The target was a U2A'/phosphoprotein 32 family A C-terminal domain-containing protein from Percomorphaceae, possibly just one domain of it.

Target sequence: MVKLSAELIEQAAQYTNPVRDRELDLRGYKIPVLENLGATLDQFDTIDFSDNEVRKLDGFPLLKRLKTLLMNNNRICRMGENLERSLPSLSELVLTNNNIQELGDLDPLASVKTLTLLSLLRNPVTNKKHYRLYVINKIPQIRVLDFQKVKLKIYSWSSTTD

Starting minibinder sequence: METKERIYTVGGYRYRVRVPANAEVTPYGAILLIEYVDEDDDDPDRRRSVAFYITASGSAEVLSDEDLPANISVELLD

Co-folded model of the target and the binder:
Amino acid sequence: MVKLSAELIEQAAQYTNPVRDRELDLRGYKIPVLENLGATLDQFDTIDFSDNEVRKLDGFPLLKRLKTLLMNNNRICRMGENLERSLPSLSELVLTNNNIQELGDLDPLASVKTLTLLSLLRNPVTNKKHYRLYVINKIPQIRVLDFQKVKLKIYSWSSTTD
Amino acid sequence: METKERIYTVGGYRYRVRVPANAEVTPYGAILLIEYVDEDDDDPDRRRSVAFYITASGSAEVLSDEDLPANISVELLD
Repeated sequence: MVKLSAELIEQAAQYTNPVRDRELDLRGYKIPVLENLGATLDQFDTIDFSDNEVRKLDGFPLLKRLKTLLMNNNRICRMGENLERSLPSLSELVLTNNNIQELGDLDPLASVKTLTLLSLLRNPVTNKKHYRLYVINKIPQIRVLDFQKVKLKIYSWSSTTD
Repeated sequence: METKERIYTVGGYRYRVRVPANAEVTPYGAILLIEYVDEDDDDPDRRRSVAFYITASGSAEVLSDEDLPANISVELLD
């Protein structure tokens, strides 16, 4: 278990990726808690936290530049309130293989109006009755859910003509 | 299944993208989304997808589930 310290953030690999985004590589450190991210100096478009042990998507300072969070293979079961205040530009959130269990646990994401792409693949919540319909209605700004485009308007689901 | 091939340029890197002929390829930042219909599927309305992440080294890694069909590839050319 490794503390996400300012020193780790400063020493972690960073890149300009092929889409000209600045990327910070924090994969595979066994990080249990997100903290000290002010040490990034808000200089990254993408942070990759994949393959850690994070339990809560929370603990962010104001990161105006951050657009993409890769959180694959963590243990996230809760999301912080007011994520939109900390991450006003967040557009892509990949939470594949986490531990989100209940539909209501997703409710904080409704306020993240910039959110366009969300993956919850391999989370328990995907097995809930009406999961996809719930997410599309709760977080209507999403264009891609679980790597499939949102194609249909929801109001027609109750139509007797289908 | 018939395929199609197209060269994509991303940040000075060139990729040979081979996908089913009915596929739609959409970028979302460094995420490349490929949606298609498997013509041999019993359900004609079932859409399938694969997503790749274009890494900082320019390689393409599968970001979605691990089940990559043989008729889909993203190959870095240079």

All structures and binding outcomes here were predicted by a model, and none was measured experimentally.

## Glu24 to Val

Mutating the binder's Glu24 to Val left predicted binding about unchanged. The glutamate had formed a salt bridge with target Lys149, whereas valine found no steady partner. The pose also shifted, moving the binder's Gly11 backbone hydrogen bond from target Pro18 to Thr16. The salt bridge seemed dispensable, and the starting sequence remained the working design.

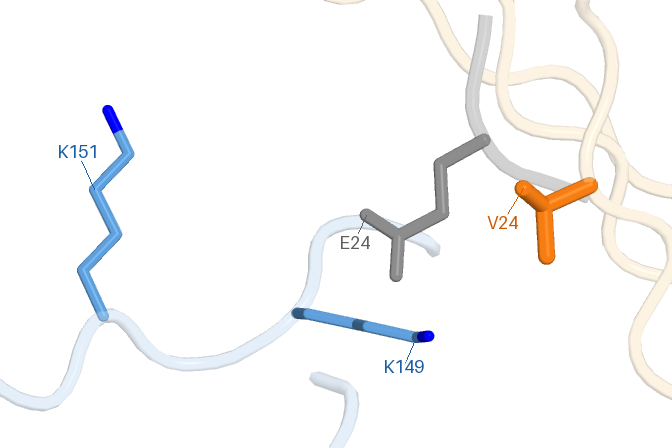
Glu24 to Val beside target Lys149 and Lys151, with the old side chain in gray, the new one in orange and target residues in blue. Here and below, any dashes link polar atoms that lie close in one sampled model; the discussion ignores those that don't recur across predictions.

## Ala56 to Arg

Ala56 to Arg was predicted to be tolerated, without a gain, and was not kept. This loop alanine had rested against target Tyr15 and Asn17, and arginine retained only Tyr15. Small contacts appeared elsewhere, including binder Ala30 with target Val19, and may have offset the loss.

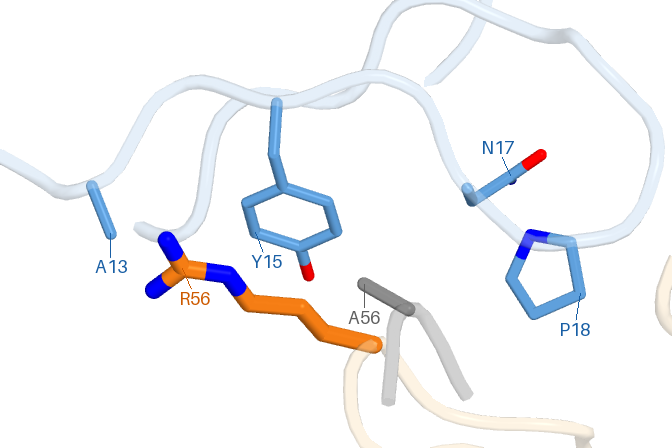
Ala56 to Arg, with target Tyr15, Asn17 and Pro18.

## Ile54 to Met

Predicted binding stayed level when Ile54, in the fifth strand, became Met. Both side chains lay against target Pro18, which suggested that either hydrophobic shape could cover the proline ring. Isoleucine stayed.

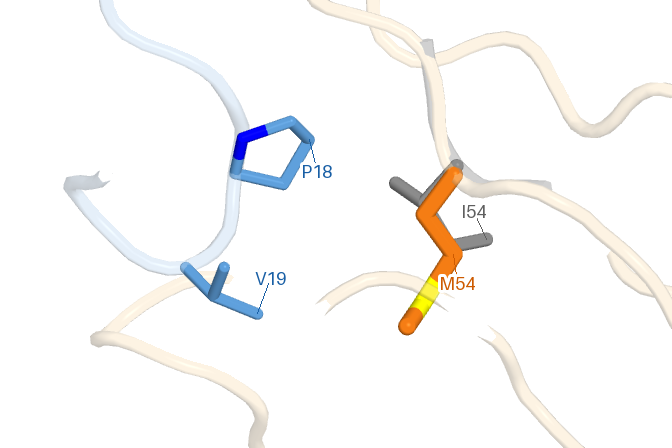
Ile54 to Met, near target Pro18 and Val19.

## Arg47 to Glu

The charge reversal Arg47 to Glu was predicted to be harmless but no improvement. It removed a positive loop residue from beside target Lys151, yet the glutamate only grazed that lysine and Gln148. The repulsion had probably cost little, and the mutation was dropped.

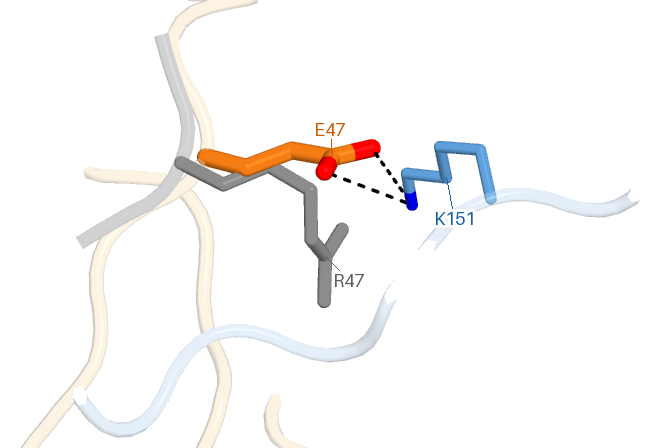
Arg47 to Glu, beside target Lys151.

## Ile31 to Gln

Ile31 to Gln was predicted to weaken binding and was discarded. From the fourth strand, isoleucine had pressed against target Glu92 and Leu117. Glutamine hydrogen-bonded to Glu92 but gave up Leu117, and binder Leu33 lost touch with target Phe147. The polar bond apparently could not repay the lost hydrophobic contact.

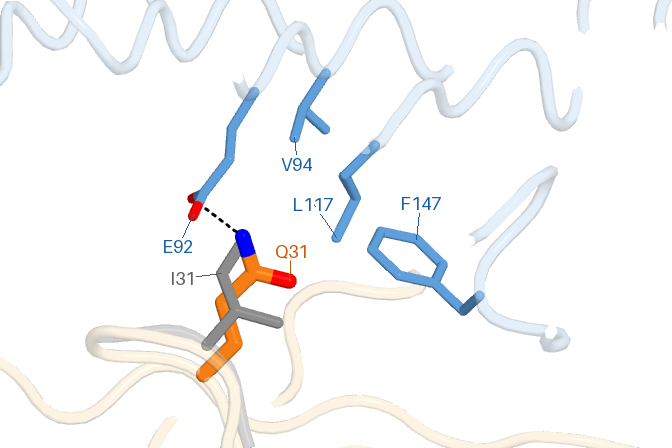
Ile31 to Gln, with target Glu92, Val94, Leu117 and Phe147.

## Ser49 to Ala

By the model, the Ser49 to Ala variant was about as likely to bind as the working design. This fifth-strand serine had hydrogen-bonded to the backbone of target Phe147, while alanine simply leaned on that residue. The trade looked even, and serine was retained.

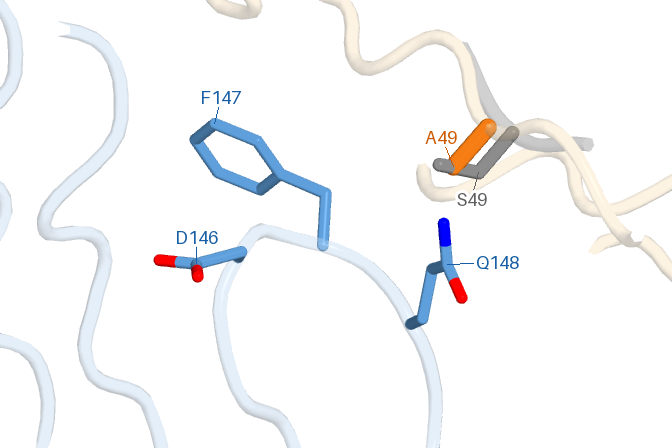
Ser49 to Ala, alongside target Asp146, Phe147 and Gln148.

## Gly11 to Ala

Gly11 to Ala reduced predicted binding. The loop kept its backbone hydrogen bond to target Pro18, and the new methyl group even touched the proline, so the contacts did not explain the drop. Glycine, which stayed, may have allowed a backbone shape that strains alanine.

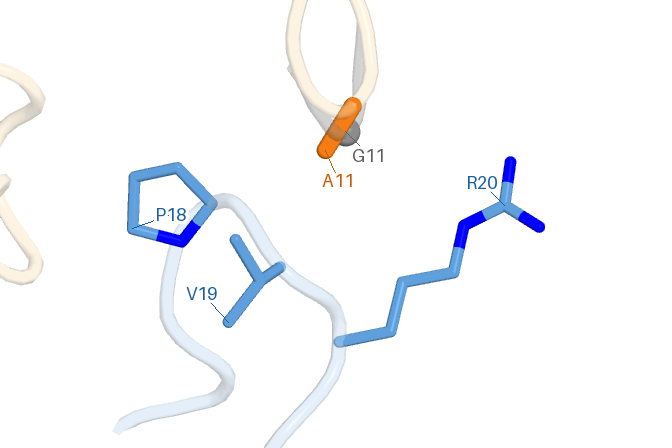
Gly11 to Ala, next to target Pro18, Val19 and Arg20.

## Ala51 to Ser

With Ala51 changed to Ser, the design was less likely to bind, by the model. Both residues met target Phe147 from the fifth strand, though the variant also lost the contact between binder Ala56 and target Asn17. A hydroxyl is costly to bury without a hydrogen-bond partner, which may be why alanine fared better and was kept.

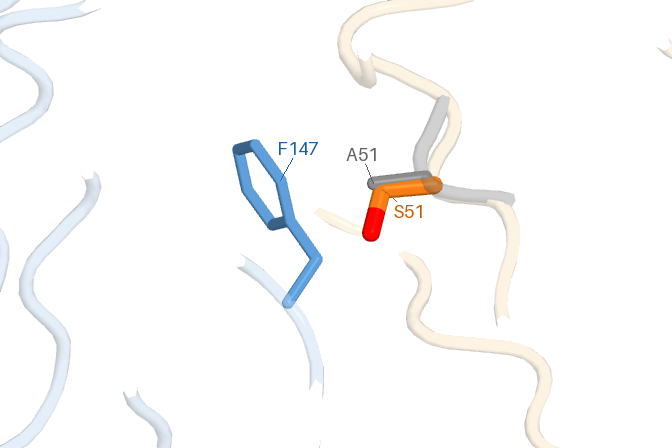
Ala51 to Ser, facing target Phe147.

## Ala30 to Val

Ala30 to Val was predicted to be severely damaging and was rejected. The loop alanine had only brushed target Asn17 and Val19, and valine added a faint touch on Thr68. Even a new salt bridge between binder Glu61 and target Arg27 did not rescue it. The contacts gave no clear cause, though a larger side chain may have fitted this loop poorly.

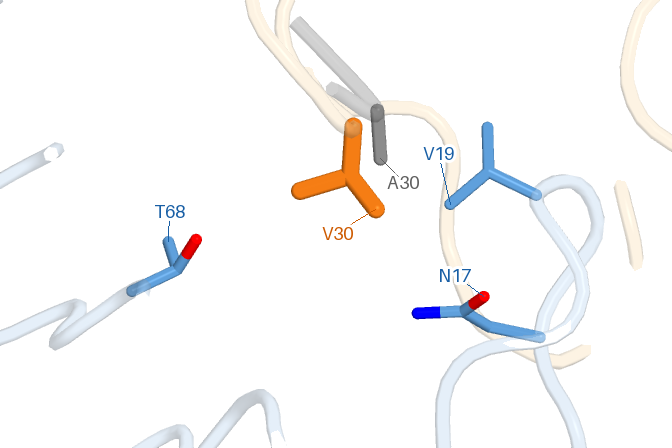
Ala30 to Val, with target Asn17, Val19 and Thr68.

## Tyr28 to Trp

Tyr28 to Trp was predicted to strengthen binding. From the third strand, tyrosine had covered target Leu117 and Val144. Tryptophan kept both, extended over Arg143 and Glu92, and hydrogen-bonded to Glu92. The larger indole ring probably suited this patch because it offered a donor while preserving hydrophobic cover.

Elsewhere, binder Glu35 gained a salt bridge with target Lys149, while binder Val10 eased away from target Pro18 and Val19. This variant became the working design.

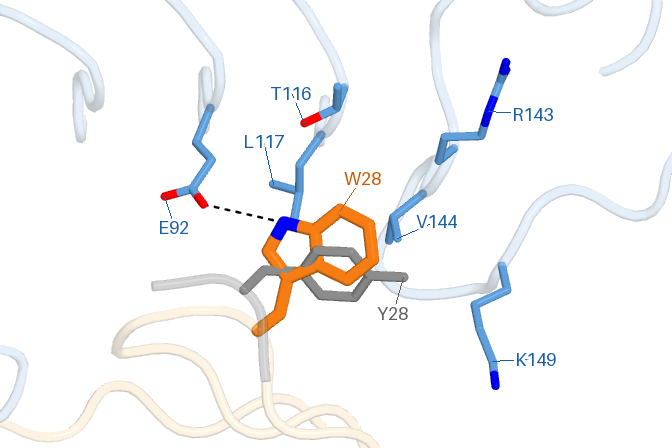
Tyr28 to Trp, among target Glu92, Leu117, Arg143 and Val144.

## Ala30 to Asp

Ala30 to Asp, made on the Trp28 design, sharply reduced predicted binding. Where alanine had made only glancing contact, aspartate hydrogen-bonded to target Asn17 and met Val19, but also brought its negative charge close to Glu92. Repulsion may have contributed. Since neutral valine had also fared badly, limited room was the likelier shared cause, and alanine stayed.

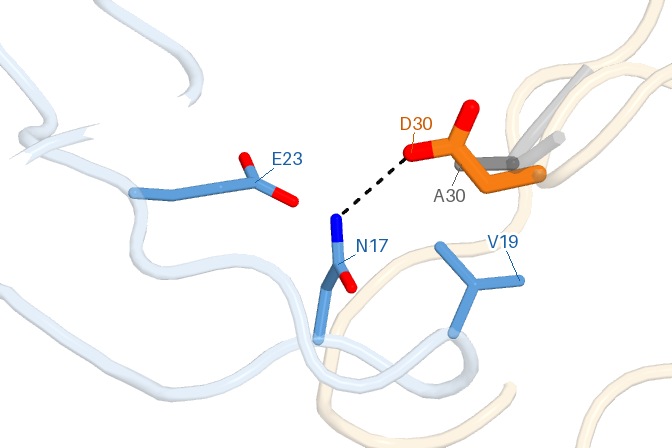
Ala30 to Asp, with target Asn17, Val19 and Glu23.

## Asp65 to Leu

Replacing Asp65 with Leu made no real difference to predicted binding. In the working design, this loop aspartate touched target Thr96 and formed a salt bridge with Arg122. Leucine lay against Asn72 and Thr96 and reached Arg122 through a backbone hydrogen bond, while binder Glu35 lost its salt bridge to target Lys149. Gains and losses seemed to cancel, and leucine was not adopted.

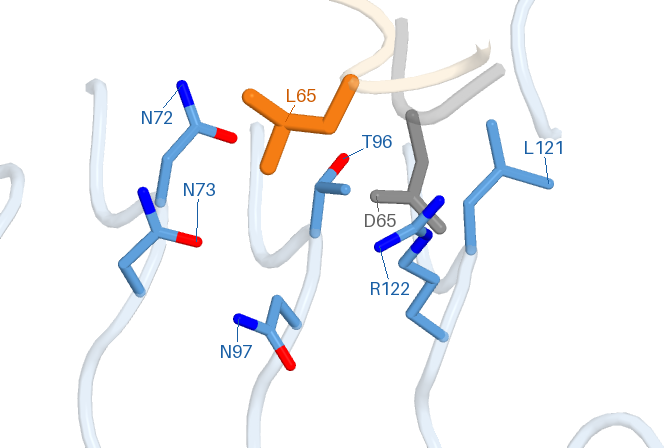
Asp65 to Leu, near target Asn72, Thr96 and Arg122.

## Asp65 to Tyr

Asp65 to Tyr was predicted to be tolerated, again with no advantage. Tyrosine spread over target Asn73, Thr96 and Arg122, with a backbone hydrogen bond to Arg122 in place of the salt bridge. Acidic, aliphatic and aromatic residues had all performed alike, suggesting a permissive site. Aspartate remained.

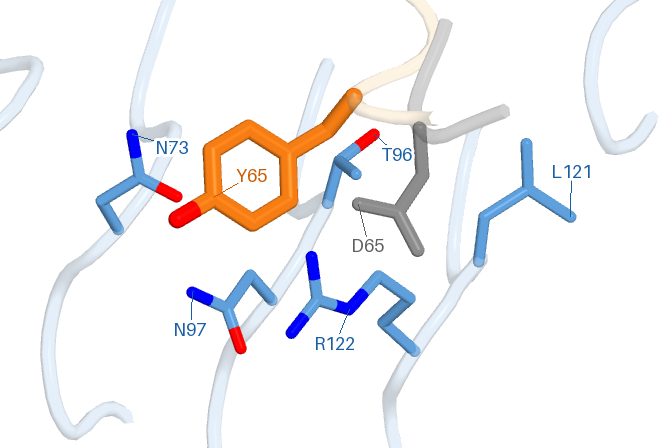
Asp65 to Tyr, near target Asn73, Thr96 and Arg122.

## Val10 to Lys

Val10 to Lys was predicted to be harmful and was set aside. This first-strand valine had only skimmed target Pro18 and Val19 since Trp28 came in, and lysine made firmer contact with Val19. That alone did not account for the loss, but a charge may have been unwelcome beside these nonpolar residues.

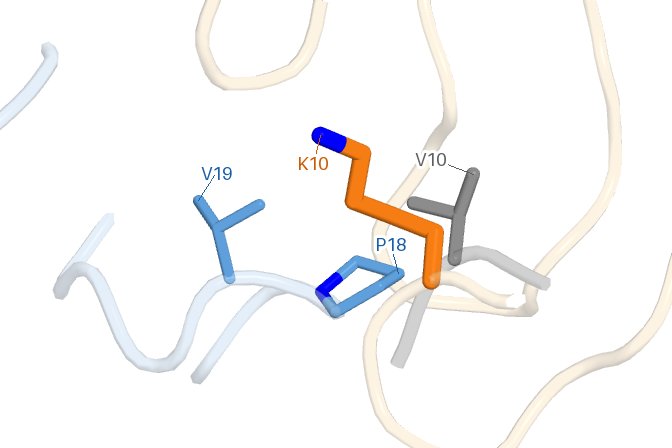
Val10 to Lys, by target Pro18 and Val19.

## Ala51 to Gln

The Ala51 to Gln variant was far less likely to bind, by the model, and was discarded. Alanine had sat against target Phe147, but the variant could not be placed reliably, so its contacts were unknown. Together with the serine result, this suggested a site that disfavored polarity and perhaps bulk as well.

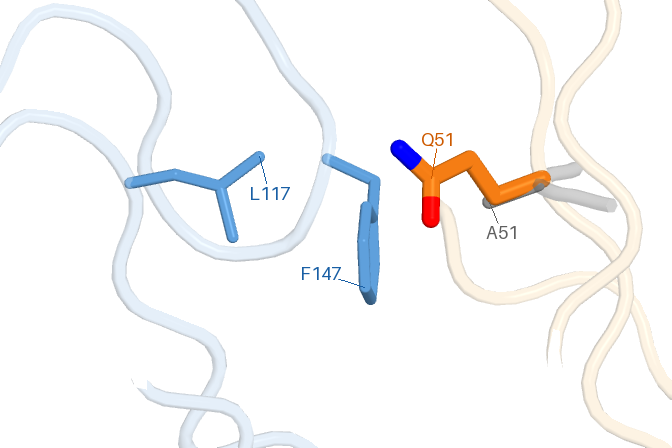
Ala51 to Gln, with target Leu117 and Phe147.

## Glu61 to Arg

Predicted binding improved when Glu61 was mutated to Arg. The sixth-strand glutamate had made only marginal contact with target Arg27. Arginine formed a salt bridge with target Asp48, which apparently outweighed the like charge of Arg27 nearby. Hydrogen bonds also appeared from binder Tyr53 to target Asn17, and from the backbone of binder Leu63 to target Asn72 and Thr96. Arg61 joined Trp28 in the working design.

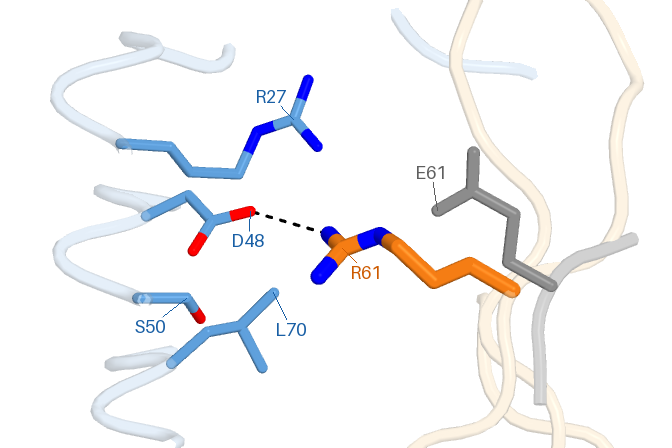
Glu61 to Arg, with target Arg27, Asp48, Ser50 and Leu70.

## Glu66 to Asp

Shortening Glu66 to Asp left predicted binding essentially where it was. Neither acid made steady contact with the target from this loop. Neighboring Asp65 regained a salt bridge with target Arg122, without evident benefit, and the mutation was not kept.

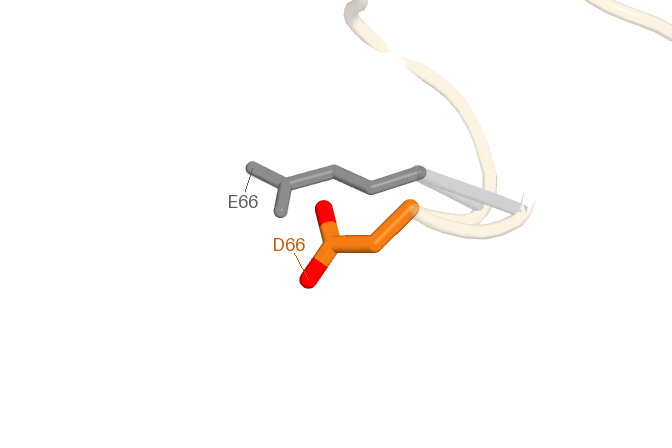
Glu66 to Asp, with no target residue close enough to be drawn.

## The resulting design

The best design carried Tyr28 to Trp and Glu61 to Arg. It had a confidently modelled interface and was predicted to be much more likely to bind than the starting design.

Final sequence: METKERIYTVGGYRYRVRVPANAEVTPWGAILLIEYVDEDDDDPDRRRSVAFYITASGSARVLSDEDLPANISVELLD

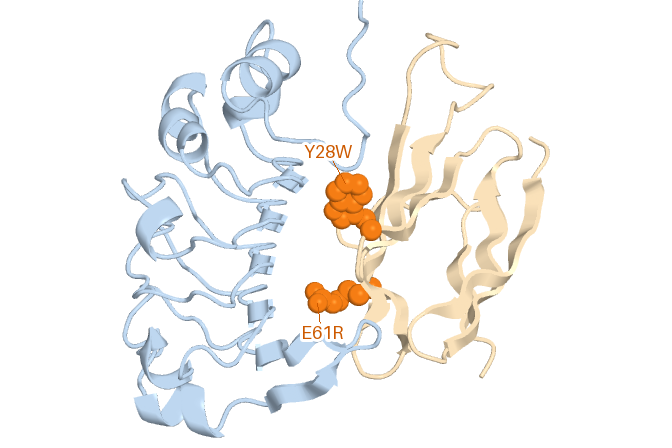
The final complex, with the target in pale blue, the binder in pale orange and the side chains that differ from the start as orange spheres.

## What this target wants from a binder

The predictions favored hydrophobic cover over target Leu117, Val144 and Phe147. At binder position 28, that meant a large aromatic ring able to hydrogen-bond to target Glu92. Position 31 did better with a hydrophobic side chain than a polar one, and position 51 with a small, nonpolar residue against target Phe147. The binder's Leu33 and Leu63 also covered this surface, and its Tyr53 engaged target Asn17, Glu23 and Leu70, though none of these was mutated.

Around target Pro18 and Val19, the model preferred binder glycine at 11, alanine at 30 and valine over lysine at 10, while either isoleucine or methionine served at 54. Among charge changes, it rewarded arginine at 61, within reach of target Asp48. Binder positions 24, 47, 49, 56, 65 and 66 accepted the substitutions tried without benefit.

The changes to avoid, by these predictions, were larger residues at 11 or 30, polar ones at 31 or 51, and lysine at 10. A new hydrogen bond was not enough where it displaced hydrophobic contact or appeared to crowd a small site.